The target is a (2Fe-2S) ferredoxin from Actinomycetes.

Target sequence: MSRRQRRRTPASDVDDRQVVVVCRGGDCGNRTKHPGFDHRAQLRRLRDEVDPGSTRVVSSTCLDACDHSNVVVVVPGTSGLERGGAAVWVGEVLDEATTAALVDWVGAGGPGVATEPVLVDLRAFRPSRLNRHELEEEIGRS

Starting minibinder: QRRPFTLARVEEILVEMEGIPDQYPGDPYRARRILLRITSRAIADLEDYGRNTPLSKRDRRYTRKAIRILKRRRRLLEREIREEERRRRRAA

Structure prediction before any mutation:
């Protein structure tokens, strides 16, 4: 894991958007573990179909959640946080229906704003302390 | 006639449930009543399946989680139905 150089963002660059973190390290996106799934097409779909004005899509390194591969984390924006939303960790994102549910959910405002879809709810898991630390390293939110 | 309940059936039922409100756009109360019936039957079937089927550790975890999700949704439906029934009684 490379050492991050710490930089303060200028106050005028506050990013209020949701973040969709698509894990692509370790077992996530691994064709040997998940040979029947088009991982690259999934990432392209998320990037193409999510509104960039409201949601940023980030491809991350390993979040240390390999037992749940493929992992997608939906981090609320400022609006979602103000309404009591929290990051939702979604595992086994390995089909088109779950990917579509994620796109629709974030388009409706995501955690705190829109009701969690059932396919997401079924796959949601509680992250470990290490998982949360790795996420903070990837997106810079503290 | 009932088909044997399977775990593959669970996701189909849950996705079907999400579509019910769209089938009754002018009658959300009816949609909620139908959802309550489907949800209650799914809970009973899953509980019976969990008792009567040898399941892997993964499938037991999945079954318990599906039951928890369905029970939570049932509580929300029951609340919304009671609120609408109360509103209809006030308007009568």
């Amino acid at each position: 894991m490379s050492r991050r150089q710490r930089r303060r963002t200028p106050a005028s660059d506050v990013d209020d958007r949701q973040v969709v973190v698509v894990c692509r390290g370790g077992d996530c996106g691994n064709r040997t573990k998940h040979p029947g799934f088009d991982h690259r097409a999934q990432l392209r779909r998320l990037r193409d179909e999510v509104d960039p004005g409201s949601t940023r899509v980030v491809s991350s390194t390993c979040l240390d959640a390999c037992d749940h591969s493929n992992v997608v984390v939906v981090v609320p924006g400022t609006s979602g946080l103000e309404r009591g939303g929290a990051a939702v960790w979604v595992g086994e994102v390995l089909d088109e229906a779950t990917t579509a549910a994620l796109v629709d959910w974030v388009g409706a405002g995501g955690p705190g704003v829109a009701t969690e879809p059932v396919l997401v709810d079924l796959r949601a898991f509680r992250p470990s302390r290490l998982n949360r630390h790795e996420l903070e390293e990837e997106i810079g939110r503290s | 006639q009932r088909r044997p309940f399977t775990l593959a059936r669970v996701e189909e039922i849950l996705v079907e449930m999400e579509g019910i409100p769209d089938q009754y756009p002018g009658d959300p109360y009816r949609a909620r009543r139908i959802l309550l019936r489907i949800t209650s039957r799914a809970i009973a079937d899953l509980e019976d399946y969990g008792r009567n089927t040898p399941l892997s550790k993964r499938d037991r975890r999945y079954t318990r989680k599906a039951i928890r999700i369905l029970k939570r949704r049932r509580r929300l439906l029951e609340r919304e139905i009671r609120e609408e029934e109360r509103r209809r009684r006030r308007a009568a």

Every structure and binding outcome below is a computational prediction, not a measurement.

## Variant 1: position 11

With tryptophan in place of the binder's Glu11, predicted binding comes out weaker than for the running best, here the starting design. Glu11, on helix 1, forms a salt bridge with target Arg123 and rests against Leu119 and Leu122, though it also sits near the like-charged Asp95. Tryptophan cannot make that bridge and may be too bulky, and the variant has no reliable binding pose.

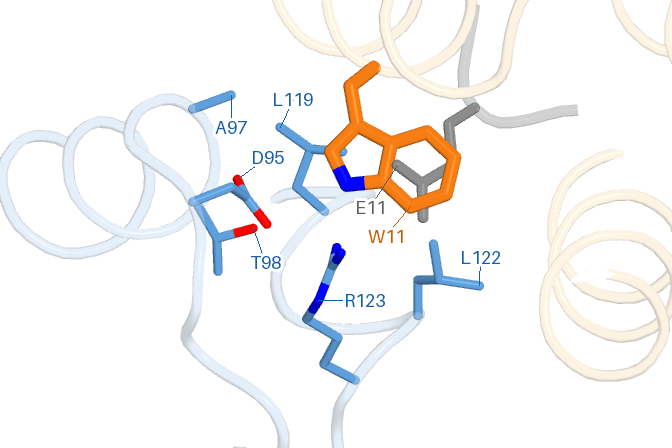
Tryptophan (orange) in place of Glu11 (gray), with target residues including Asp95, Leu119 and Arg123 in blue. Throughout, dashed lines are the polar contacts of just the one model drawn; a bond that most other predictions lack is treated as absent in the text.

## Variant 2: position 73

All told, the variant with histidine in place of Arg73 is predicted to bind about the same. On helix 3, histidine keeps the packing against target Val118, trades the Asp121 salt bridge for a hydrogen bond, and bonds to the Glu116 backbone. Binder Leu14 gains target Leu119 while binder Glu18 loses Val118, so gains and losses may cancel. Arg73 stays.

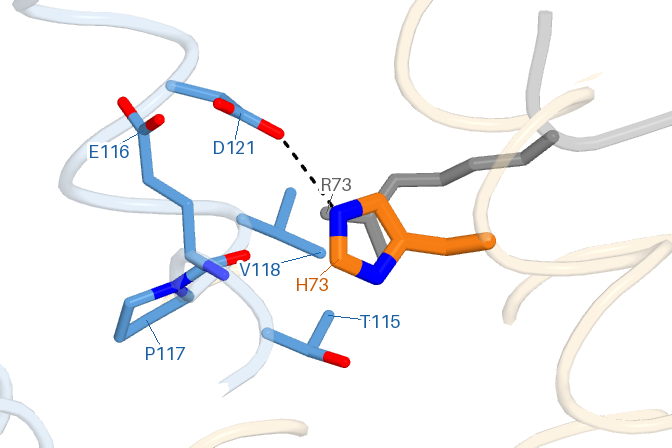
Histidine in place of Arg73, beside target Glu116, Val118 and Asp121.

## Variant 3: positions 62, 65 and 69

Next come tryptophan in place of Tyr62, tyrosine in place of Lys65 and methionine in place of Ile69. Predicted affinity worsens sharply. All three original helix 3 residues lean on target Leu122, and Lys65 hydrogen-bonds to the target backbone at Asp121, Leu122 and Ala124. Larger side chains may crowd this patch, but there is no dependable pose to check.

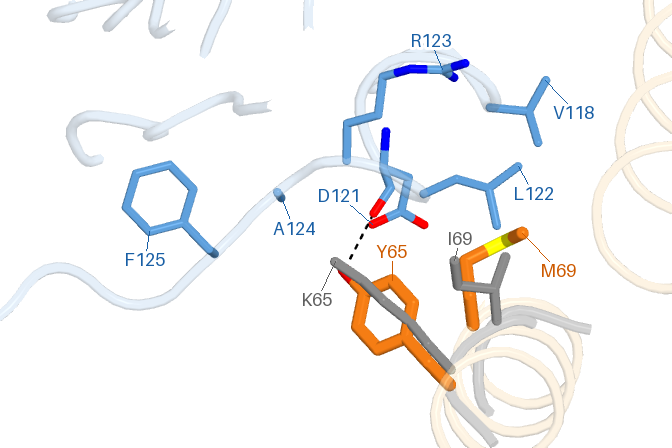
Tyrosine in place of Lys65 and methionine in place of Ile69, near target Asp121, Leu122 and Ala124.

## Variant 4: positions 69 and 72

Putting arginine in place of Ile69 and lysine in place of Arg72 seems to hurt predicted binding. Ile69 lies against target Asp121 and Leu122, and Arg72 pairs with the charge of Asp121. The variant cannot be placed with confidence, but extra positive charge is plausibly a poor substitute for compact hydrophobic packing.

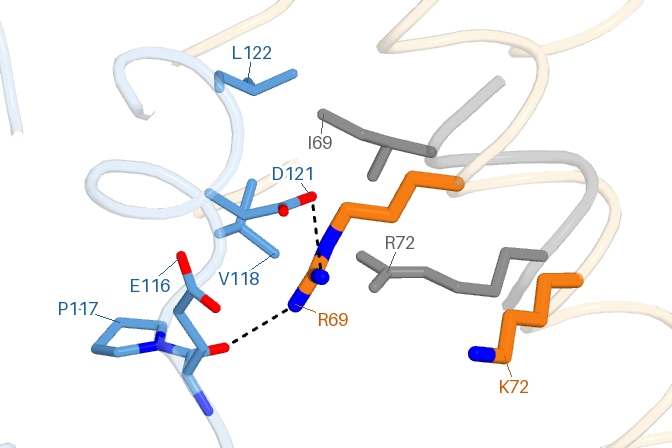
Arginine in place of Ile69 and lysine in place of Arg72, near target Val118, Asp121 and Leu122.

## Variant 5: position 18

With glutamine in place of Glu18, modelled binding comes out about equal to the running best. This helix 1 glutamate touches target Val118 and hydrogen-bonds to its backbone, whereas glutamine bonds to the Ala97 backbone and touches Ala101. Binder Arg58 also loses its salt bridge to target Glu92. It looks like an even trade, and Glu18 stays.

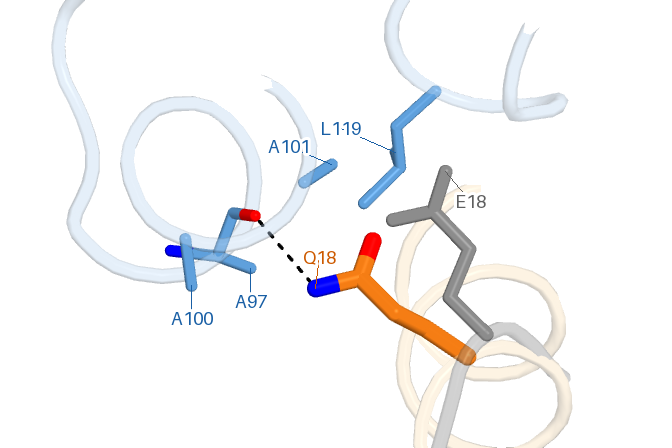
Glutamine in place of Glu18 near target Ala97 and Ala101, with the old binder laid onto the new pose.

## Variant 6: position 11

All told, the variant with methionine in place of Glu11 is predicted to bind more strongly. Methionine gives up the contacts with target Arg123 and Leu122 but still packs against Leu119, and it removes the negative charge beside Asp95. Binder Tyr62 also picks up target Glu92 and Arg123, hydrogen-bonding to the latter. A flexible hydrophobic chain may fit where rigid tryptophan does not. This becomes the running best.

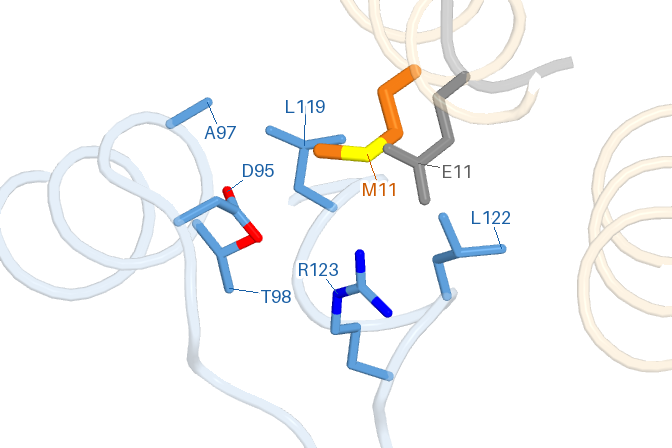
Methionine in place of Glu11, near target Asp95, Leu119 and Arg123.

## Variant 7: positions 14 and 65

Here the mutations are lysine in place of Leu14 and arginine in place of Lys65. Computed affinity drops steeply. Leu14 covers target Val118 from helix 1, a hydrophobic spot where a charge is probably costly. Arginine stays positive, but its broad tip may not fit the target backbone as lysine's does. No trustworthy pose emerges, and either mutation could be responsible.

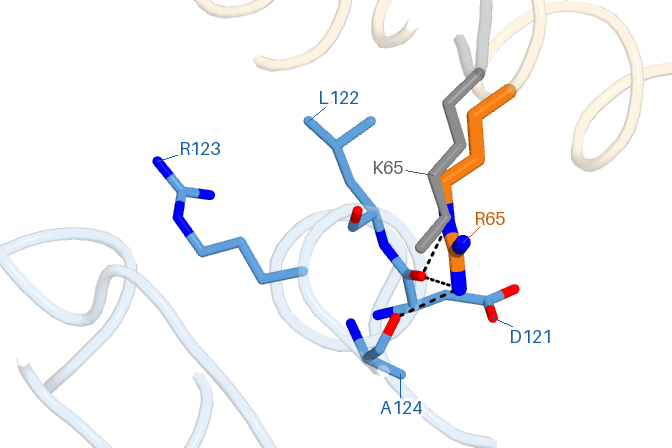
Arginine in place of Lys65, beside target Asp121, Leu122 and Ala124.

## Variant 8: positions 18 and 65

Putting arginine in place of Glu18 and tyrosine in place of Lys65 seems to hurt predicted binding badly. Both original residues hydrogen-bond to the target backbone, Glu18 at Val118 and Lys65 around Leu122. One mutation reverses a charge and the other replaces an ammonium group with a ring, so both anchors may be lost. The pose is uncertain.

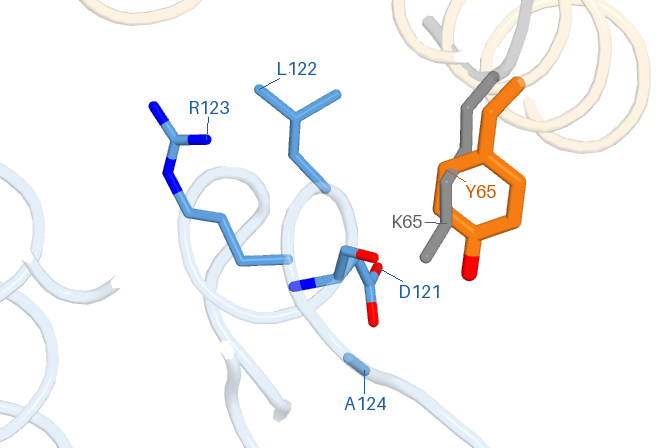
Tyrosine in place of Lys65 near target Asp121, Leu122 and Ala124, with the variant laid onto the earlier design's pose.

## Variant 9: positions 18 and 61

With lysine in place of Glu18 and alanine in place of Arg61, predicted binding comes out weaker than for the running best. Arg61, on helix 3, has a salt bridge to target Glu92 that alanine cannot make, and lysine is unlikely to reproduce glutamate's bond to the target's Val118 backbone. Either loss could matter, and the model settles on no clear pose.

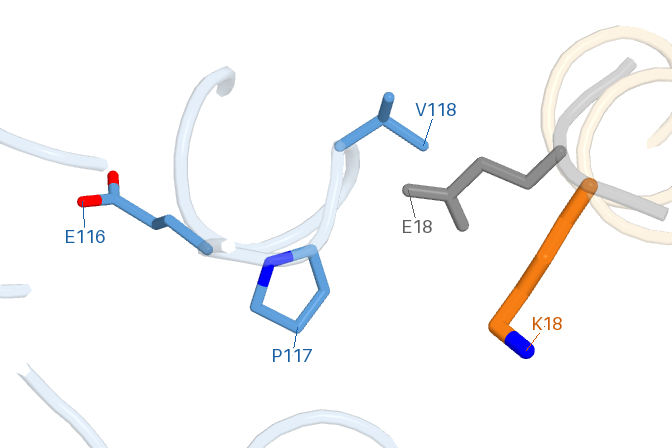
Lysine in place of Glu18 near target Glu116, Pro117 and Val118, with the variant laid onto the earlier design's pose.

## Variant 10: positions 11 and 58

All told, the variant with tryptophan in place of Met11 and valine in place of Arg58 is expected to bind more weakly. Met11 rests on target Leu119, while Arg58, on helix 3, bridges to target Glu92 despite lying near the positive Arg123. Valine would remove both attraction and repulsion. The pose is unreliable, but variant 1 suggests that tryptophan is at least part of the problem.

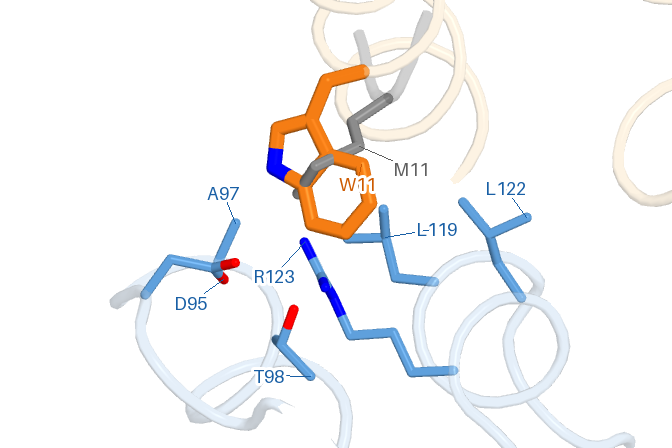
Tryptophan in place of Met11, near target Asp95, Leu119 and Leu122.

## Variant 11: positions 69 and 73

Next are valine in place of Ile69 and histidine in place of Arg73. Predicted affinity improves. Valine keeps touching target Asp121 but lets go of Leu122. Histidine stays against target Val118 and exchanges the Asp121 salt bridge for a hydrogen bond to the Glu116 backbone.

The helix 1 contacts shift too: binder Leu14 and Glu18 now meet target Leu119, binder Val15 leaves it, and Glu18 releases target Val118. Histidine alone is neutral in variant 2, so the gain may come from valine, from the pair, or from their combination with Met11. Both mutations carry forward.

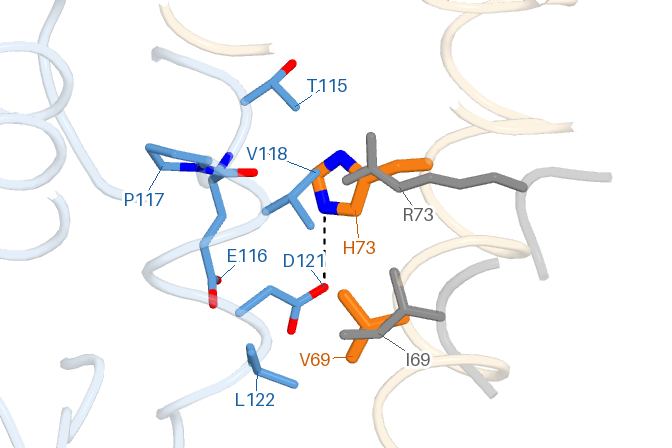
Valine in place of Ile69 and histidine in place of Arg73, near target Glu116, Val118 and Asp121.

## Variant 12: positions 65, 69 and 73

Putting tyrosine in place of Lys65, arginine in place of Val69 and leucine in place of His73 seems to hurt modelled binding severely. Lys65 bonds to the target backbone at Leu122 and Ala124, His73 does so at Glu116, and Val69 sits against Asp121. The mutations probably disrupt those bonds while adding bulk, and no convincing pose is found.

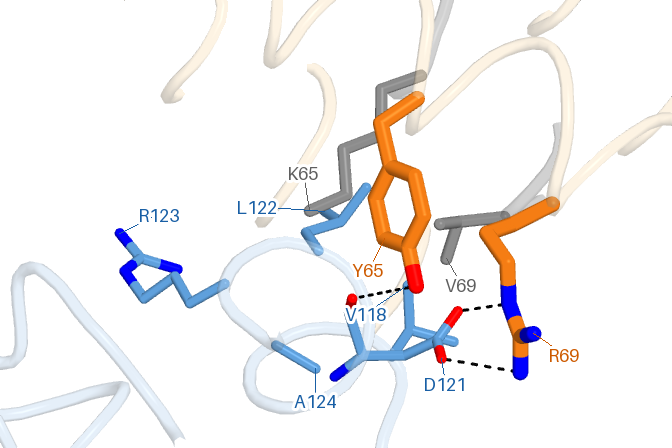
Tyrosine in place of Lys65 and arginine in place of Val69, near target Asp121, Leu122 and Ala124.

## Variant 13: position 18

With glutamine in place of Glu18, predicted binding comes out stronger than for the running best. The side chain leaves target Leu119 and hydrogen-bonds to the Ala97 backbone, plausibly because an amide can donate to a carbonyl. The same mutation is neutral in variant 5, perhaps because glutamate has a bond to target Val118 to lose there and none here. Gln18 is kept.

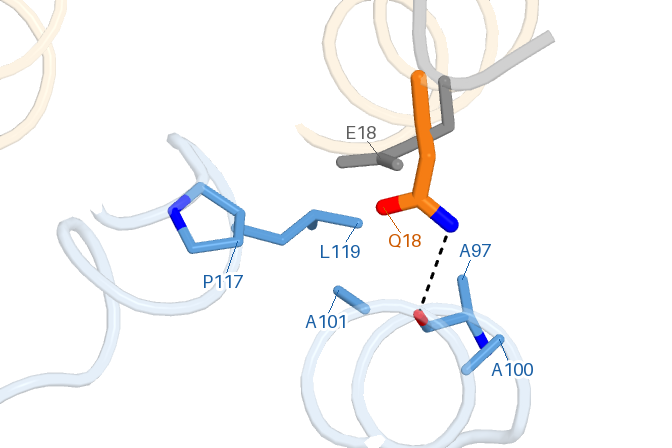
Glutamine in place of Glu18, near target Ala97, Ala101 and Leu119.

## Variant 14: position 18

All told, the variant with phenylalanine in place of Gln18 is predicted to bind far more weakly. The hydrogen bond to target Ala97 disappears, and the ring finds no lasting contact. Binder Leu14 also comes off target Val118 and Leu119, which suggests that the ring disturbs the neighbouring hydrophobic packing.

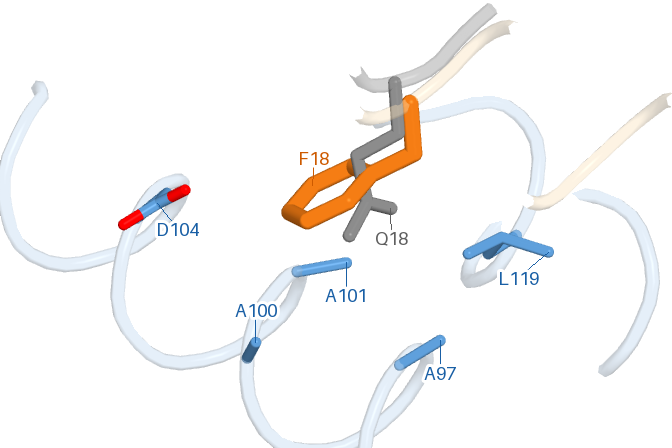
Phenylalanine in place of Gln18, near target Ala97, Ala101 and Asp104.

## Variant 15: positions 11, 15 and 22

This variant has glutamate in place of Met11, alanine in place of Val15 and proline in place of Asp22. Computed affinity worsens. Glu11 trades packing on target Leu119 for the Arg123 salt bridge, again close to Asp95. Position 15 only grazes the target before and after, and position 22 holds no consistent contact. Proline may distort helix 1, though that effect is not isolated.

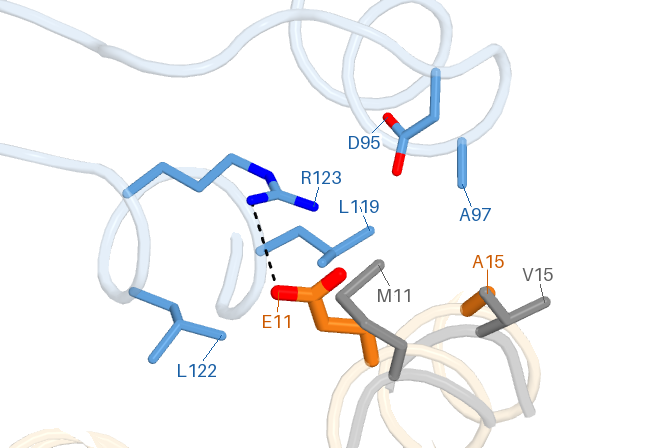
Glutamate in place of Met11 and alanine in place of Val15, near target Asp95, Leu119 and Arg123.

## Variant 16: positions 11, 15 and 38

Putting glutamate in place of Met11, alanine in place of Val15 and methionine in place of Ile38 seems to help predicted binding. Glu11 and Ala15 behave as in variant 15, and binder Gln18 gains a hydrogen bond to target Asp104. Position 38, on helix 2, has no regular target contact with either side chain. The contrast with variant 15 points to avoiding proline, adding Met38 or both, and the contacts cannot say which. All three mutations carry forward.

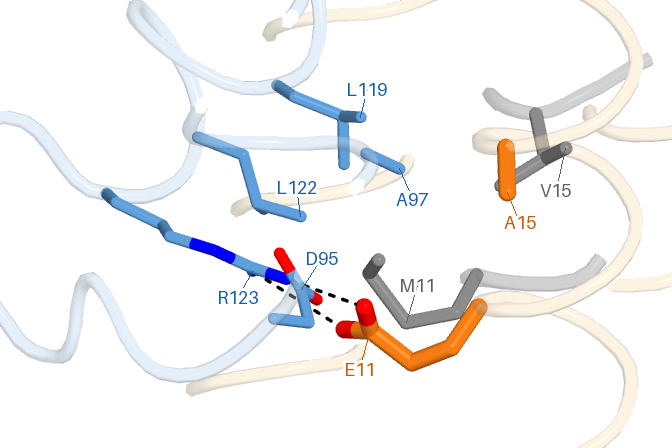
Glutamate in place of Met11 and alanine in place of Val15, beside target Asp95, Ala97 and Arg123.

## Variant 17: position 73

With valine in place of His73, predicted binding comes out far weaker than for the running best. His73 at this stage simply packs against target Val118, yet replacing it leaves no credible pose. Valine may be too short to reach, and its beta-branched shape is less comfortable in a helix.

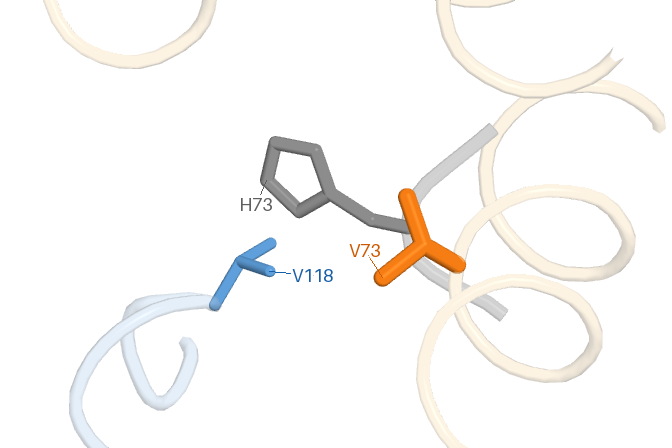
Valine in place of His73, beside target Val118.

## Variant 18: positions 65, 66 and 70

All told, the variant with tyrosine in place of Lys65, leucine in place of Ala66 and glutamate in place of Leu70 is expected to bind much more weakly. The binder docks differently, with Tyr65 against target His34 and Leu94 and lysine's backbone bonds gone. Position 66 loses its light touch on target Leu122, and position 70 brushes Arg123 instead of Val118. Losing the lysine anchor may contribute to the move.

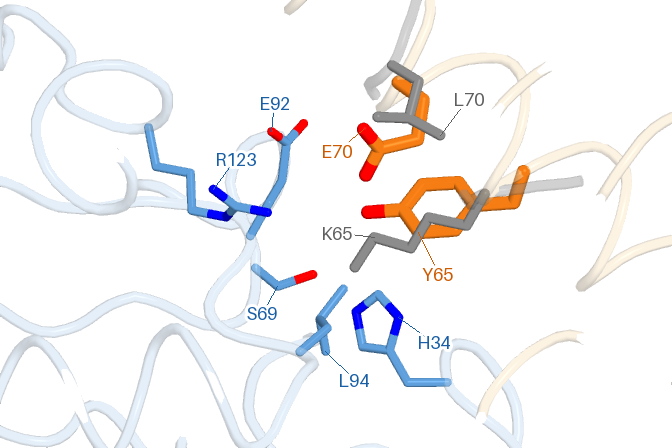
Tyrosine in place of Lys65 and glutamate in place of Leu70 near target His34, Leu94 and Arg123, with the old binder laid onto the new pose.

## Variant 19: positions 11 and 69

Here the mutations are isoleucine in place of Glu11 and tryptophan in place of Val69. Predicted affinity falls sharply. Isoleucine cannot keep the salt bridge to target Arg123, and tryptophan probably overfills valine's space against target Val118 and Asp121. With no secure pose, the two effects cannot be separated.

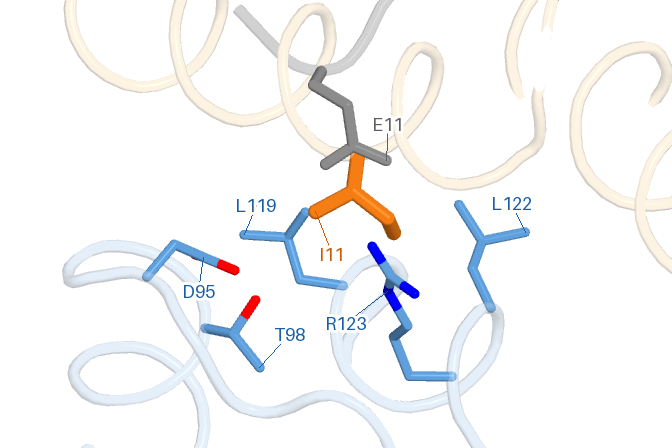
Isoleucine in place of Glu11, near target Asp95, Leu119 and Arg123.

## What the predictions favor

The overall best is variant 16, predicted to bind far better than the start. It differs from the start by Ala15, Gln18, Met38, Val69 and His73.

Final sequence: QRRPFTLARVEEILAEMQGIPDQYPGDPYRARRILLRMTSRAIADLEDYGRNTPLSKRDRRYTRKAIRVLKRHRRLLEREIREEERRRRRAA

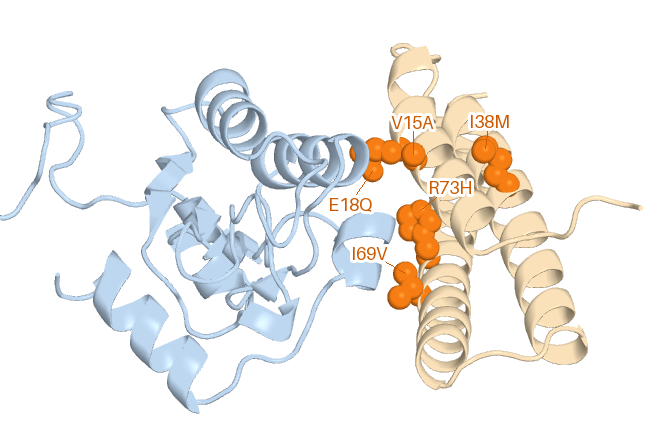
The whole final complex, with the target pale blue, the binder pale orange and side chains that differ from the start as orange spheres.

The predictions favor a binder whose helices 1 and 3 cover the target's hydrophobic Val118, Leu119 and Leu122. Binder Leu14 and Tyr62 supply packing, along with a compact hydrophobic residue at 69 and histidine at 73, where arginine is also tolerated.

Around that patch, the favored binder has Lys65 bonding to the target backbone, Arg72 paired with target Asp121, and a neutral amide at 18 reaching target Ala101 and Asp104. Position 11 accepts either methionine against target Leu119 or glutamate paired with Arg123.

The predictions disfavor tryptophan at binder position 11, phenylalanine at 18 and valine at 73. Every variant replacing Lys65 fares far worse, though always alongside other mutations. The same caveat applies to the other apparent liabilities: long or bulky residues at 69, a charge at 14 and proline in helix 1.